Student: Which surface of the target does this nanobody cover?

The target is the bacterial biopolymer transporter Tol: MQTPKSKVFWLAGVEVATGKGIRYPIQRQHWSVHFNLSPDGKRFAGDGGGPRSVAAPGNGQWIYLFTPRGRELQVEKLVDLRNHDYRLEPNVTFTPDGKWVVFRSNMHGGSHVYAVEVAPAP

The starting nanobody is: QVQLQESGGGLVQAGGSLRLSCAASERSIRLNVMGWFRQAPGREREFLAQIYLGDGRTYYAESVKDRTTISRDNAKNTVYLEMNNLNADDTGIYFCAAGRIISLDGVTPFKYWGQGTQVTVSS

Here is the predicted structure of the unmutated complex.
């Protein structure tokens, strides 16, 4: 899903009833190594990227929450990853109930698994 | 700004118990985890216990788990630490800590810290 050759990065979804892909443009500052769809299908989490990631270097070292609004994504910054070394990929994932975003990080030394609570979907 | 206020410290006899409380006085930030640490003179700060405020799960340092309980009262934004069978090695400053992100496999990297309360264990 990542395309380092374009100015715009897309997050693709599939509308199951019709089989059509749904594409949401993602601004460069929000490009992420991994994305994860919430269990209810309404939101995406992204894990940002570091200087050597496929995502744009130096942009957006955050855990992001993306909420579709029409054809665009509203973006919220959940966790500051400025001290994270992206040689360890955070691998962002929602919990099954959709209340938490789980990721791993070396931002405090070692490799640990963290979670941050997200607000209920609108 | 979150402010954490510890209470319940003081002088305790060996073999006795301590019961500490920590109240969050500014409630403008959603907190997801609270915990307790202690520091003896000349030693590094030591993790004791943490509790997840959403579901109440607890995690204890191995060295104290057999005699320590952390609990919460979410209505009062307060957590409690109880430790039994105290000895002189339990003397130190006890700190409350709190944070928004939680660790699922270790000690949470707490962002907010109280000023600490002195506990002194006498023979």
């Amino acid at each position: 899903m990542q395309t380092p050759k374009s100015k715009v990065f897309w997050l693709a979804g599939v509308e199951v009833a019709t089989g059509k892909g749904i594409r949401y443009p993602i601004q460069r500052q929000h490009w992420s190594v991994h994305f994860n769809l919430s269990p209810d299908g309404k939101r995406f989490a992204g894990d940002g990227g570091g200087p050597r990631s496929v995502a744009a270097p130096g942009n957006g070292q955050w855990i992001y929450l993306f909420t579709p609004r029409g054809r665009e994504l509203q973006v919220e910054k959940l966790v500051d990853l400025r001290n994270h070394d992206y040689r360890l990929e955070p691998n962002v994932t929602f919990t099954p109930d959709g209340k938490w975003v789980v990721f791993r990080s070396n931002m405090h030394g070692g490799s640990h698994v963290y979670a941050v609570e997200v607000a209920p979907a609108p | 700004q979150v402010q954490l206020q510890e209470s319940g410290g003081g002088l305790v006899q060996a073999g006795g118990s301590l019961r500490l409380s920590c109240a969050a006085s500014e409630r403008s930030i959603r907190l997801n985890v609270m915990g307790w640490f202690r520091q003896a003179p000349g030693r590094e700060r030591e993790f004791l216990a943490q509790i997840y405020l959403g579901d109440g799960r607890t995690y204890y340092a191995e060295s104290v788990k057999d005699r320590t309980t952390i609990s919460r009262d979410n209505a009062k934004n307060t957590v409690y630490l109880e430790m039994n069978n105290l000895n002189a090695d339990d003397t130190g400053i006890y700190f409350c800590a709190a944070g928004r992100i939680i660790s699922l496999d270790g000690v949470t990297p707490f962002k907010y810290w109280g000023q600490g309360t002195q506990v002194t264990v006498s023979s």

Tutor: Mainly a patch of strands, including target Val113 to Glu117. The binder's CDR3 loop lies alongside, its Ile102 and Leu104 making backbone hydrogen bonds with target Ala115 and Val113, while CDR1 reaches target Trp100 and Glu117. Numbering runs sequentially along each chain, not by an antibody scheme. All structures and outcomes here are computed, not measured.

Student: The first candidate has S103L, L104G and V107L. Binder Ser103 rests on target Tyr114, Leu104 meets target Val102, Val113 and Ala115, and Val107 has no stable contact. Is predicted affinity intact?

Tutor: No, it drops sharply, and no reliable binding mode emerges. Glycine may cost both packing and backbone order, but the three swaps share the suspicion.

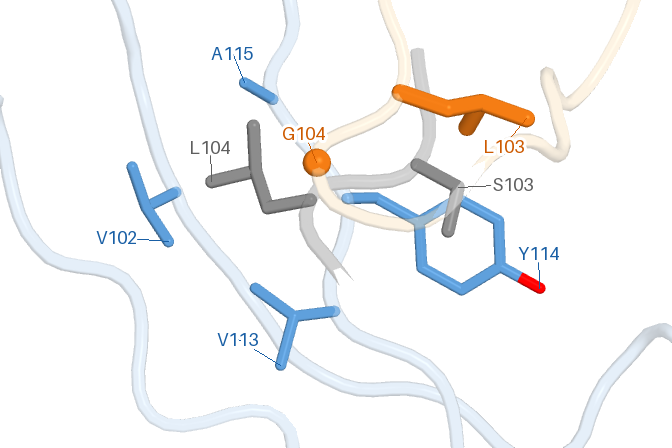
S103L and L104G by target Val102, Val113, Tyr114 and Ala115, with old side chains gray, new ones orange and target residues blue. In every panel, a dashed line is a polar contact in that particular model; the text follows the consensus of the predictions, so the two can differ.

Student: T108N changes a threonine with no lasting target contact. Does it outperform the starting design?

Tutor: Yes, it is predicted to bind better. Asparagine makes no lasting contact either, so the contacts don't explain the gain. This becomes the template, the best design so far, on which swaps are made.

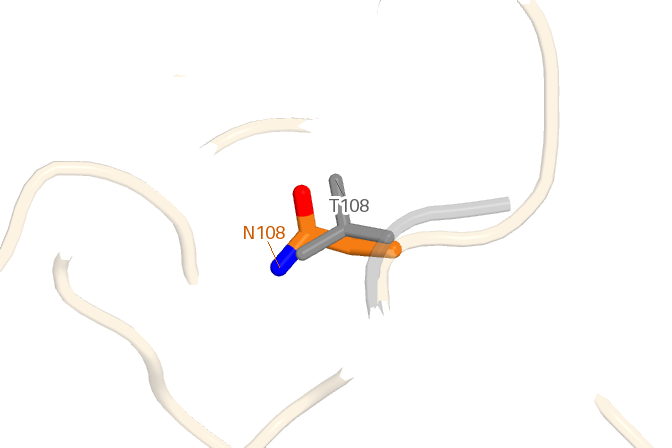
T108N, with no target residue near enough to draw.

Student: Binder Arg30 forms a salt bridge with target Glu117. R30K: keep or toss?

Tutor: Keep; modelled binding improves, and Lys30 joins the template. Lysine preserves the positive charge and the bridge, though why it does better is unclear.

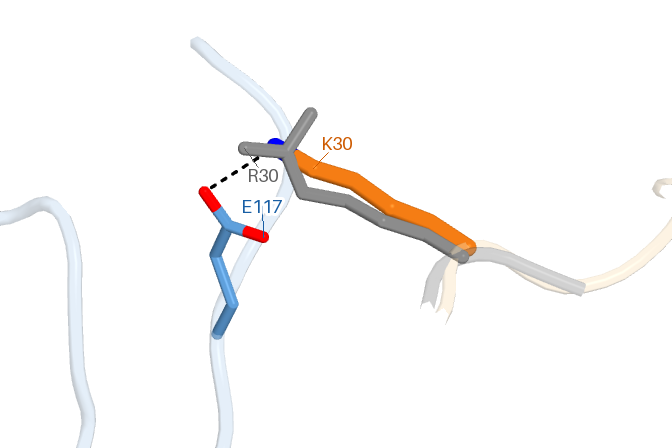
R30K beside target Glu117.

Student: Binder Pro109 sits against target His108 and Tyr114. How does P109V rank against the template?

Tutor: Far below in predicted binding, with no dependable placement on the target. Proline's ring may help shape this version of the loop.

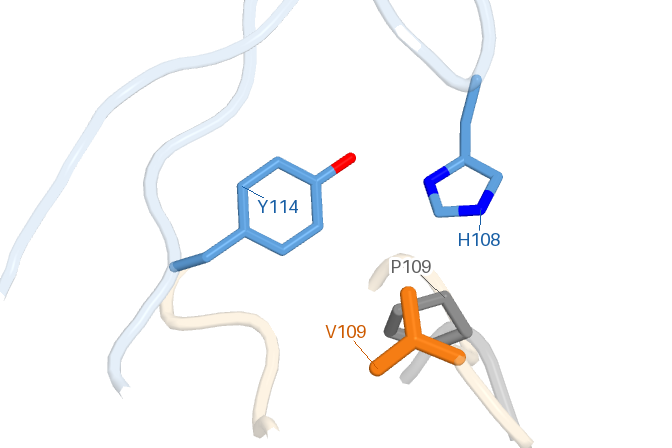
P109V beside target His108 and Tyr114.

Student: Would S28T, S103L and L104G mature affinity? Binder Ser28 has no regular partner, while Ser103 and Leu104 cover target Val102 and Val113 to Ala115.

Tutor: No, expected affinity erodes badly, and no convincing complex forms. Two failures now share S103L and L104G, which implicates the pair without separating them.

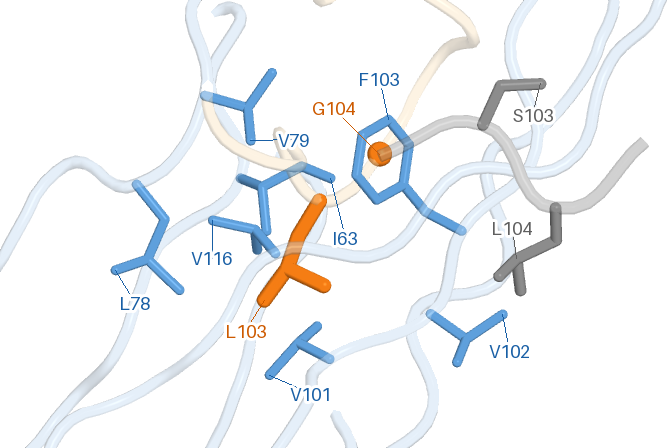
L104G and S103L, overlaid on the earlier design's pose, with target residues including Leu78, Val79, Val102 and Phe103.

Student: Binder Asn32 leans on target Trp100. Does N32G make a weaker or stronger partner?

Tutor: Much weaker, the prediction says. Gly32 loses that contact, binder Leu104 leaves target Val102 and Ala115, and binder Asp105 loses its hydrogen bond to target Val113's backbone. In this template, Asn32 seems to help seat CDR3.

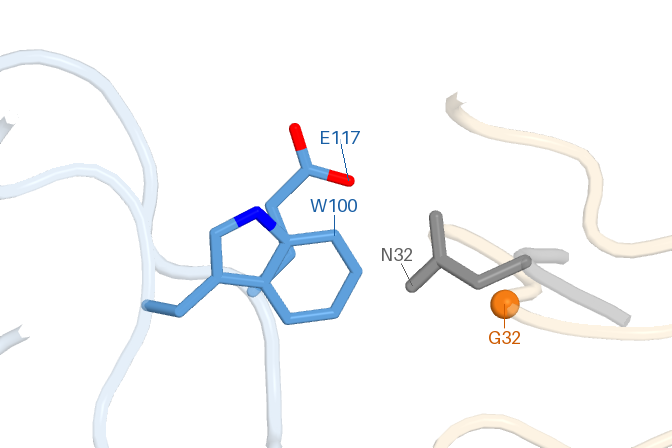
N32G near target Trp100 and Glu117.

Student: Binder Arg100 hydrogen-bonds to target Leu78's backbone, Ile101 touches target Val79 and Tyr114, and Pro109 meets target His108 and Tyr114. Does affinity survive R100M, I101V and P109S?

Tutor: No, computed affinity falls steeply. Met100 only grazes target Ala115, although Val101 contacts target Val79, Phe103, Tyr114 and Val116, and Ser109 hydrogen-bonds to target His108. Losing arginine's hydrogen bond is one possible cause.

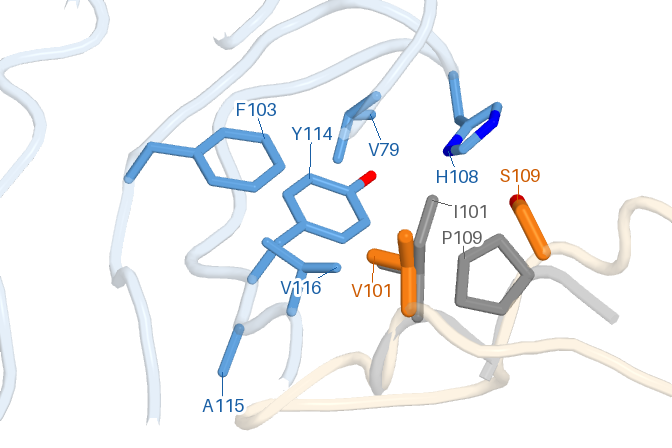
I101V and P109S with target residues including Val79, His108 and Tyr114.

Student: Does combining K30R, S103N and P109V beat the template? Lys30 pairs with target Glu117, Ser103 touches target Tyr114, and Pro109 touches that tyrosine and target His108.

Tutor: Yes, predicted binding improves, and all three carry forward. Arg30 keeps the bridge, Asn103 reaches target His112 as well as Tyr114, and Val109 retains His108, though binder Leu104 loses target Val102. P109V alone fares badly, so context matters; perhaps Asn103's added contact compensates.

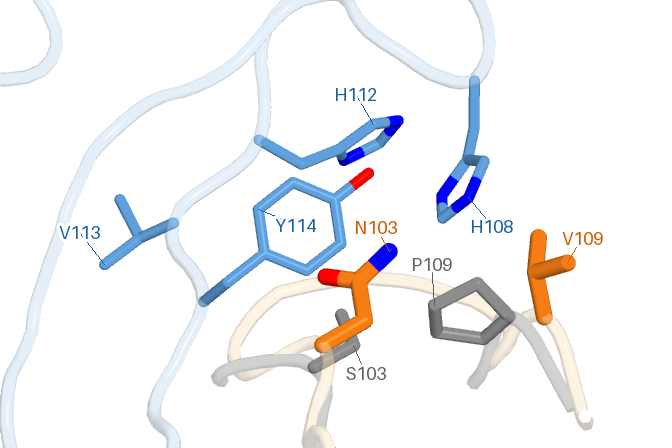
S103N and P109V with target His108, His112, Val113 and Tyr114.

Student: Binder Asn32 still rests on target Trp100. Keep or toss N32G on this template?

Tutor: Either; modelled binding is about the same, so Asn32 stays. Glycine just brushes Trp100, while binder Arg100 gains contact with target Val116. The revised loop may depend less on Asn32.

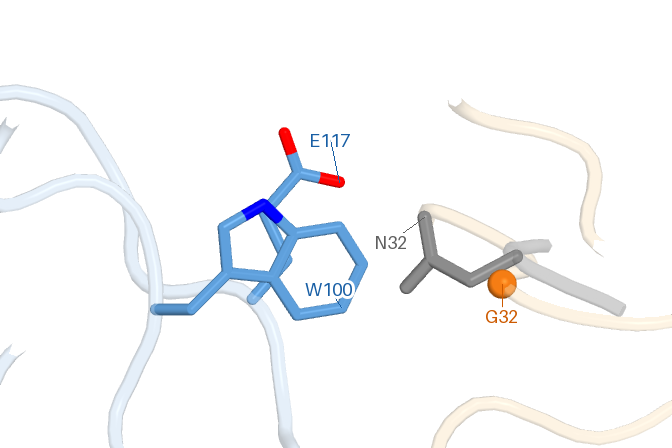
N32G with target Trp100 and Glu117.

Student: Binder Asp105 hydrogen-bonds to target His112 and the backbone of Val113. Where does D105M rank?

Tutor: Below the template in predicted binding. Methionine lies against Val113 but loses both bonds, suggesting that greasy contact cannot replace polar pairing here.

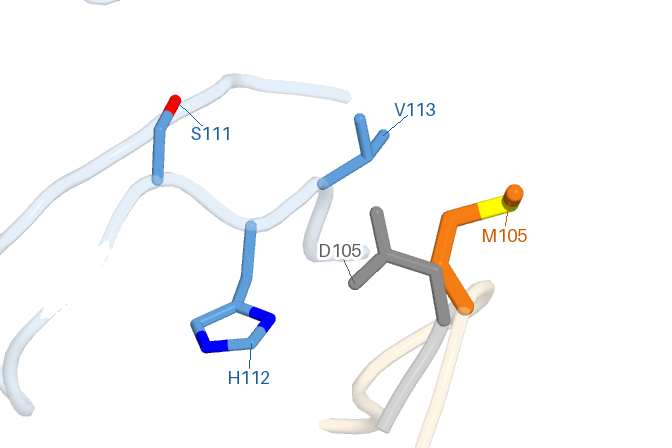
D105M beside target Ser111, His112 and Val113.

Student: Are Y52R, N103L and V109A affinity-maturing together? Binder Tyr52 lacks a steady partner, Asn103 contacts target His112 and Tyr114, and Val109 contacts target His108.

Tutor: No, computed affinity erodes greatly. Arg52 finds no partner and the others keep theirs, so the contacts offer little explanation. Leucine at 103 again accompanies a loss, but never appears alone.

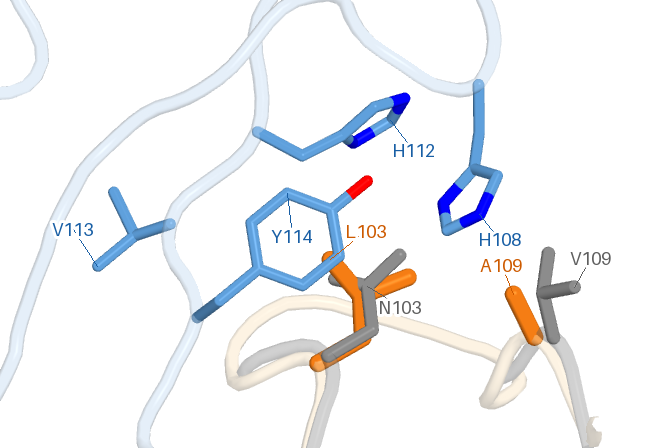
N103L and V109A with target His108, His112, Val113 and Tyr114.

Student: Binder Ile101 nestles against target Val79, Tyr114 and Val116, Asn103 meets target His112 and Tyr114, and Gly106 skims that histidine. Weaker or stronger with I101L, N103E and G106S?

Tutor: Far weaker, by prediction, with no trustworthy docked arrangement. Altered branching, a new negative charge or lost glycine flexibility could each disturb the loop.

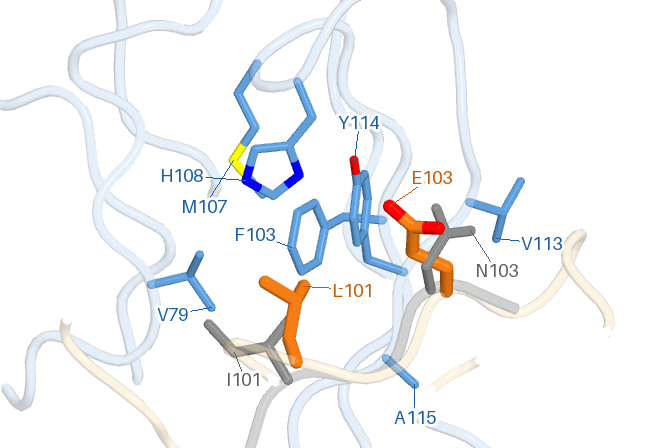
I101L and N103E with target residues including Val79, Phe103 and Tyr114.

Student: Do I102L, L104F and D105N preserve affinity? Binder Ile102 touches target Trp100 and Ala115, Leu104 lies along target Val113 to Ala115, and Asp105 bonds to target His112 and Val113.

Tutor: No, expected affinity plunges, and the binder has no reliable placement. Phenylalanine may be too bulky, or aspartate's charge may matter; this candidate cannot tell us which.

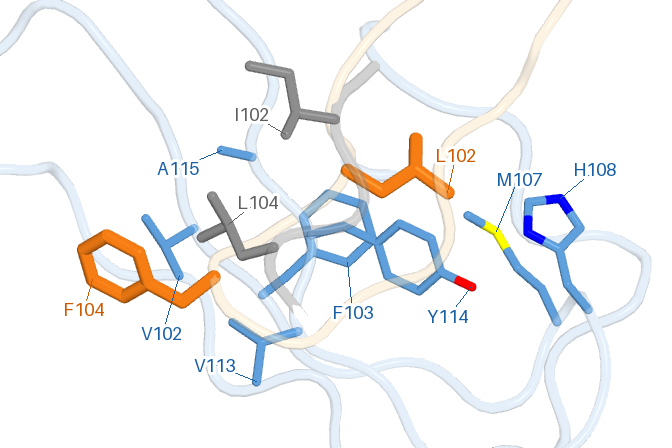
I102L and L104F, overlaid on the earlier design's pose, with target residues including Val102, Val113 and Ala115.

Student: Binder Val109 contacts target His108. Does V109L outperform the template?

Tutor: No, it is predicted to underperform by a wide margin. Leu109 still touches His108, but binder Arg100 loses its bond to target Leu78. The longer side chain may displace the loop.

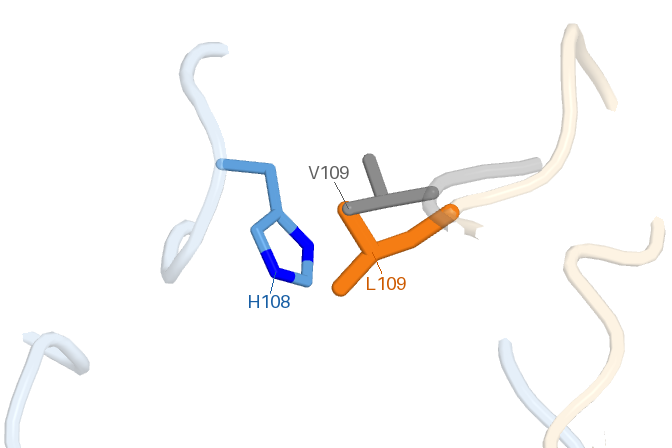
V109L beside target His108.

Student: Binder Ile102 presses on target Trp100 and Ala115. Is I102V one to keep or toss?

Tutor: Either; computed binding hardly changes, and Ile102 stays. Valine gives up packing against Ala115 but keeps the backbone bond to it and the Trp100 contact, which apparently suffice.

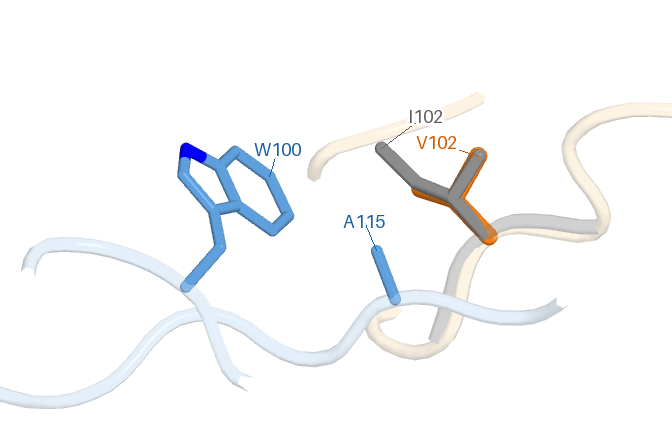
I102V with target Trp100 and Ala115.

Student: G54S, G99D and V107I replace binder residues with no consistent target contact. How does this candidate rank?

Tutor: Above the template in predicted binding, so all three are adopted. Ser54, in CDR2, lightly brushes target Trp100, and the others still lack consistent contact. Effects on loop shape are possible, but no single swap earns the credit.

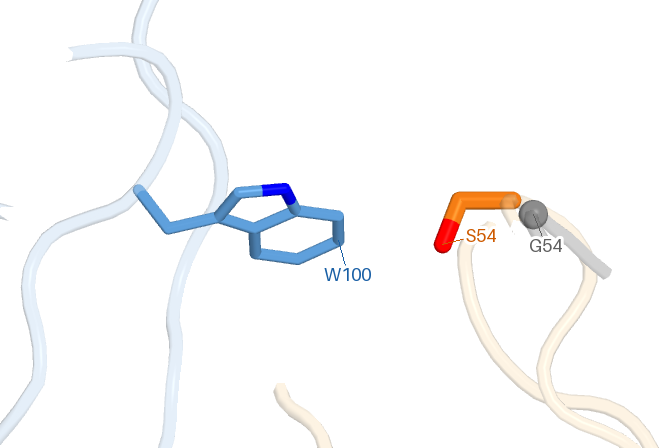
G54S near target Trp100.

Student: Would I102L alone mature affinity, with Ile102 still against target Trp100 and Ala115?

Tutor: No, predicted affinity stays flat, and the template stands. Leucine keeps both contacts and the backbone bond. That hints that the earlier loss involving I102L owes more to L104F or D105N, although the template differs.

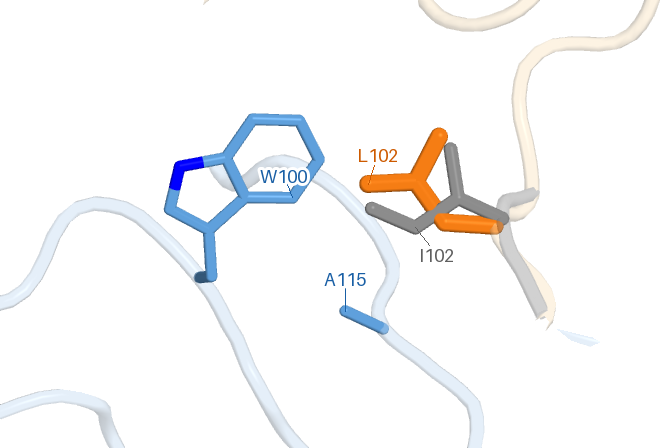
I102L with target Trp100 and Ala115.

Student: Which design comes out best overall?

Tutor: The one carrying G54S, G99D, S103N, V107I, T108N and P109V, with position 30 back to arginine. It is predicted to bind far better than the start, with a confidently modelled interface.

Its sequence is: QVQLQESGGGLVQAGGSLRLSCAASERSIRLNVMGWFRQAPGREREFLAQIYLSDGRTYYAESVKDRTTISRDNAKNTVYLEMNNLNADDTGIYFCAADRIINLDGINVFKYWGQGTQVTVSS

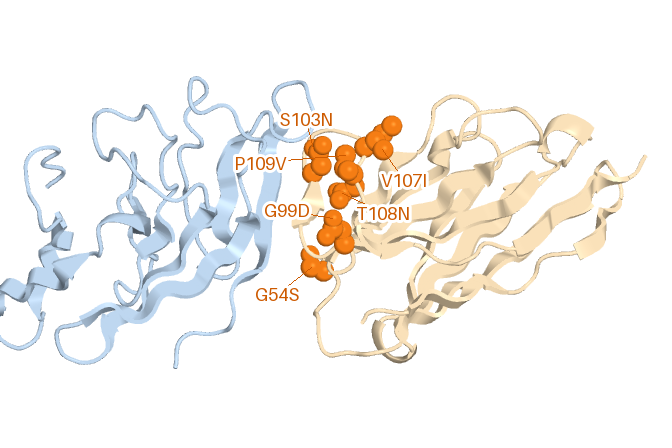
The final complex, with the target pale blue, the binder pale orange and side chains that differ from the start as orange spheres.

Student: So what does this target want from a binder?

Tutor: The predictions favor a CDR3 whose positions 102 and 104 pair by backbone with target Ala115 and Val113. Aliphatic side chains suit this stretch: isoleucine at 101, leucine at 104, and isoleucine, valine or leucine at 102. Polar binder residues complete it, with Arg100 bonding to target Leu78, Asn103 lying against target His112 and Tyr114, and Asp105 bonding to target His112 and Val113. In CDR1, they favor a positive residue at 30 facing target Glu117, and Asn32 against target Trp100, though its importance varies with the template.

They disfavor methionine at binder position 105, leucine at 109, and the combinations that replace Leu104 or put leucine or glutamate at 103. Against target His108, they favor proline at binder position 109, or valine when Asn103 and Arg30 accompany it.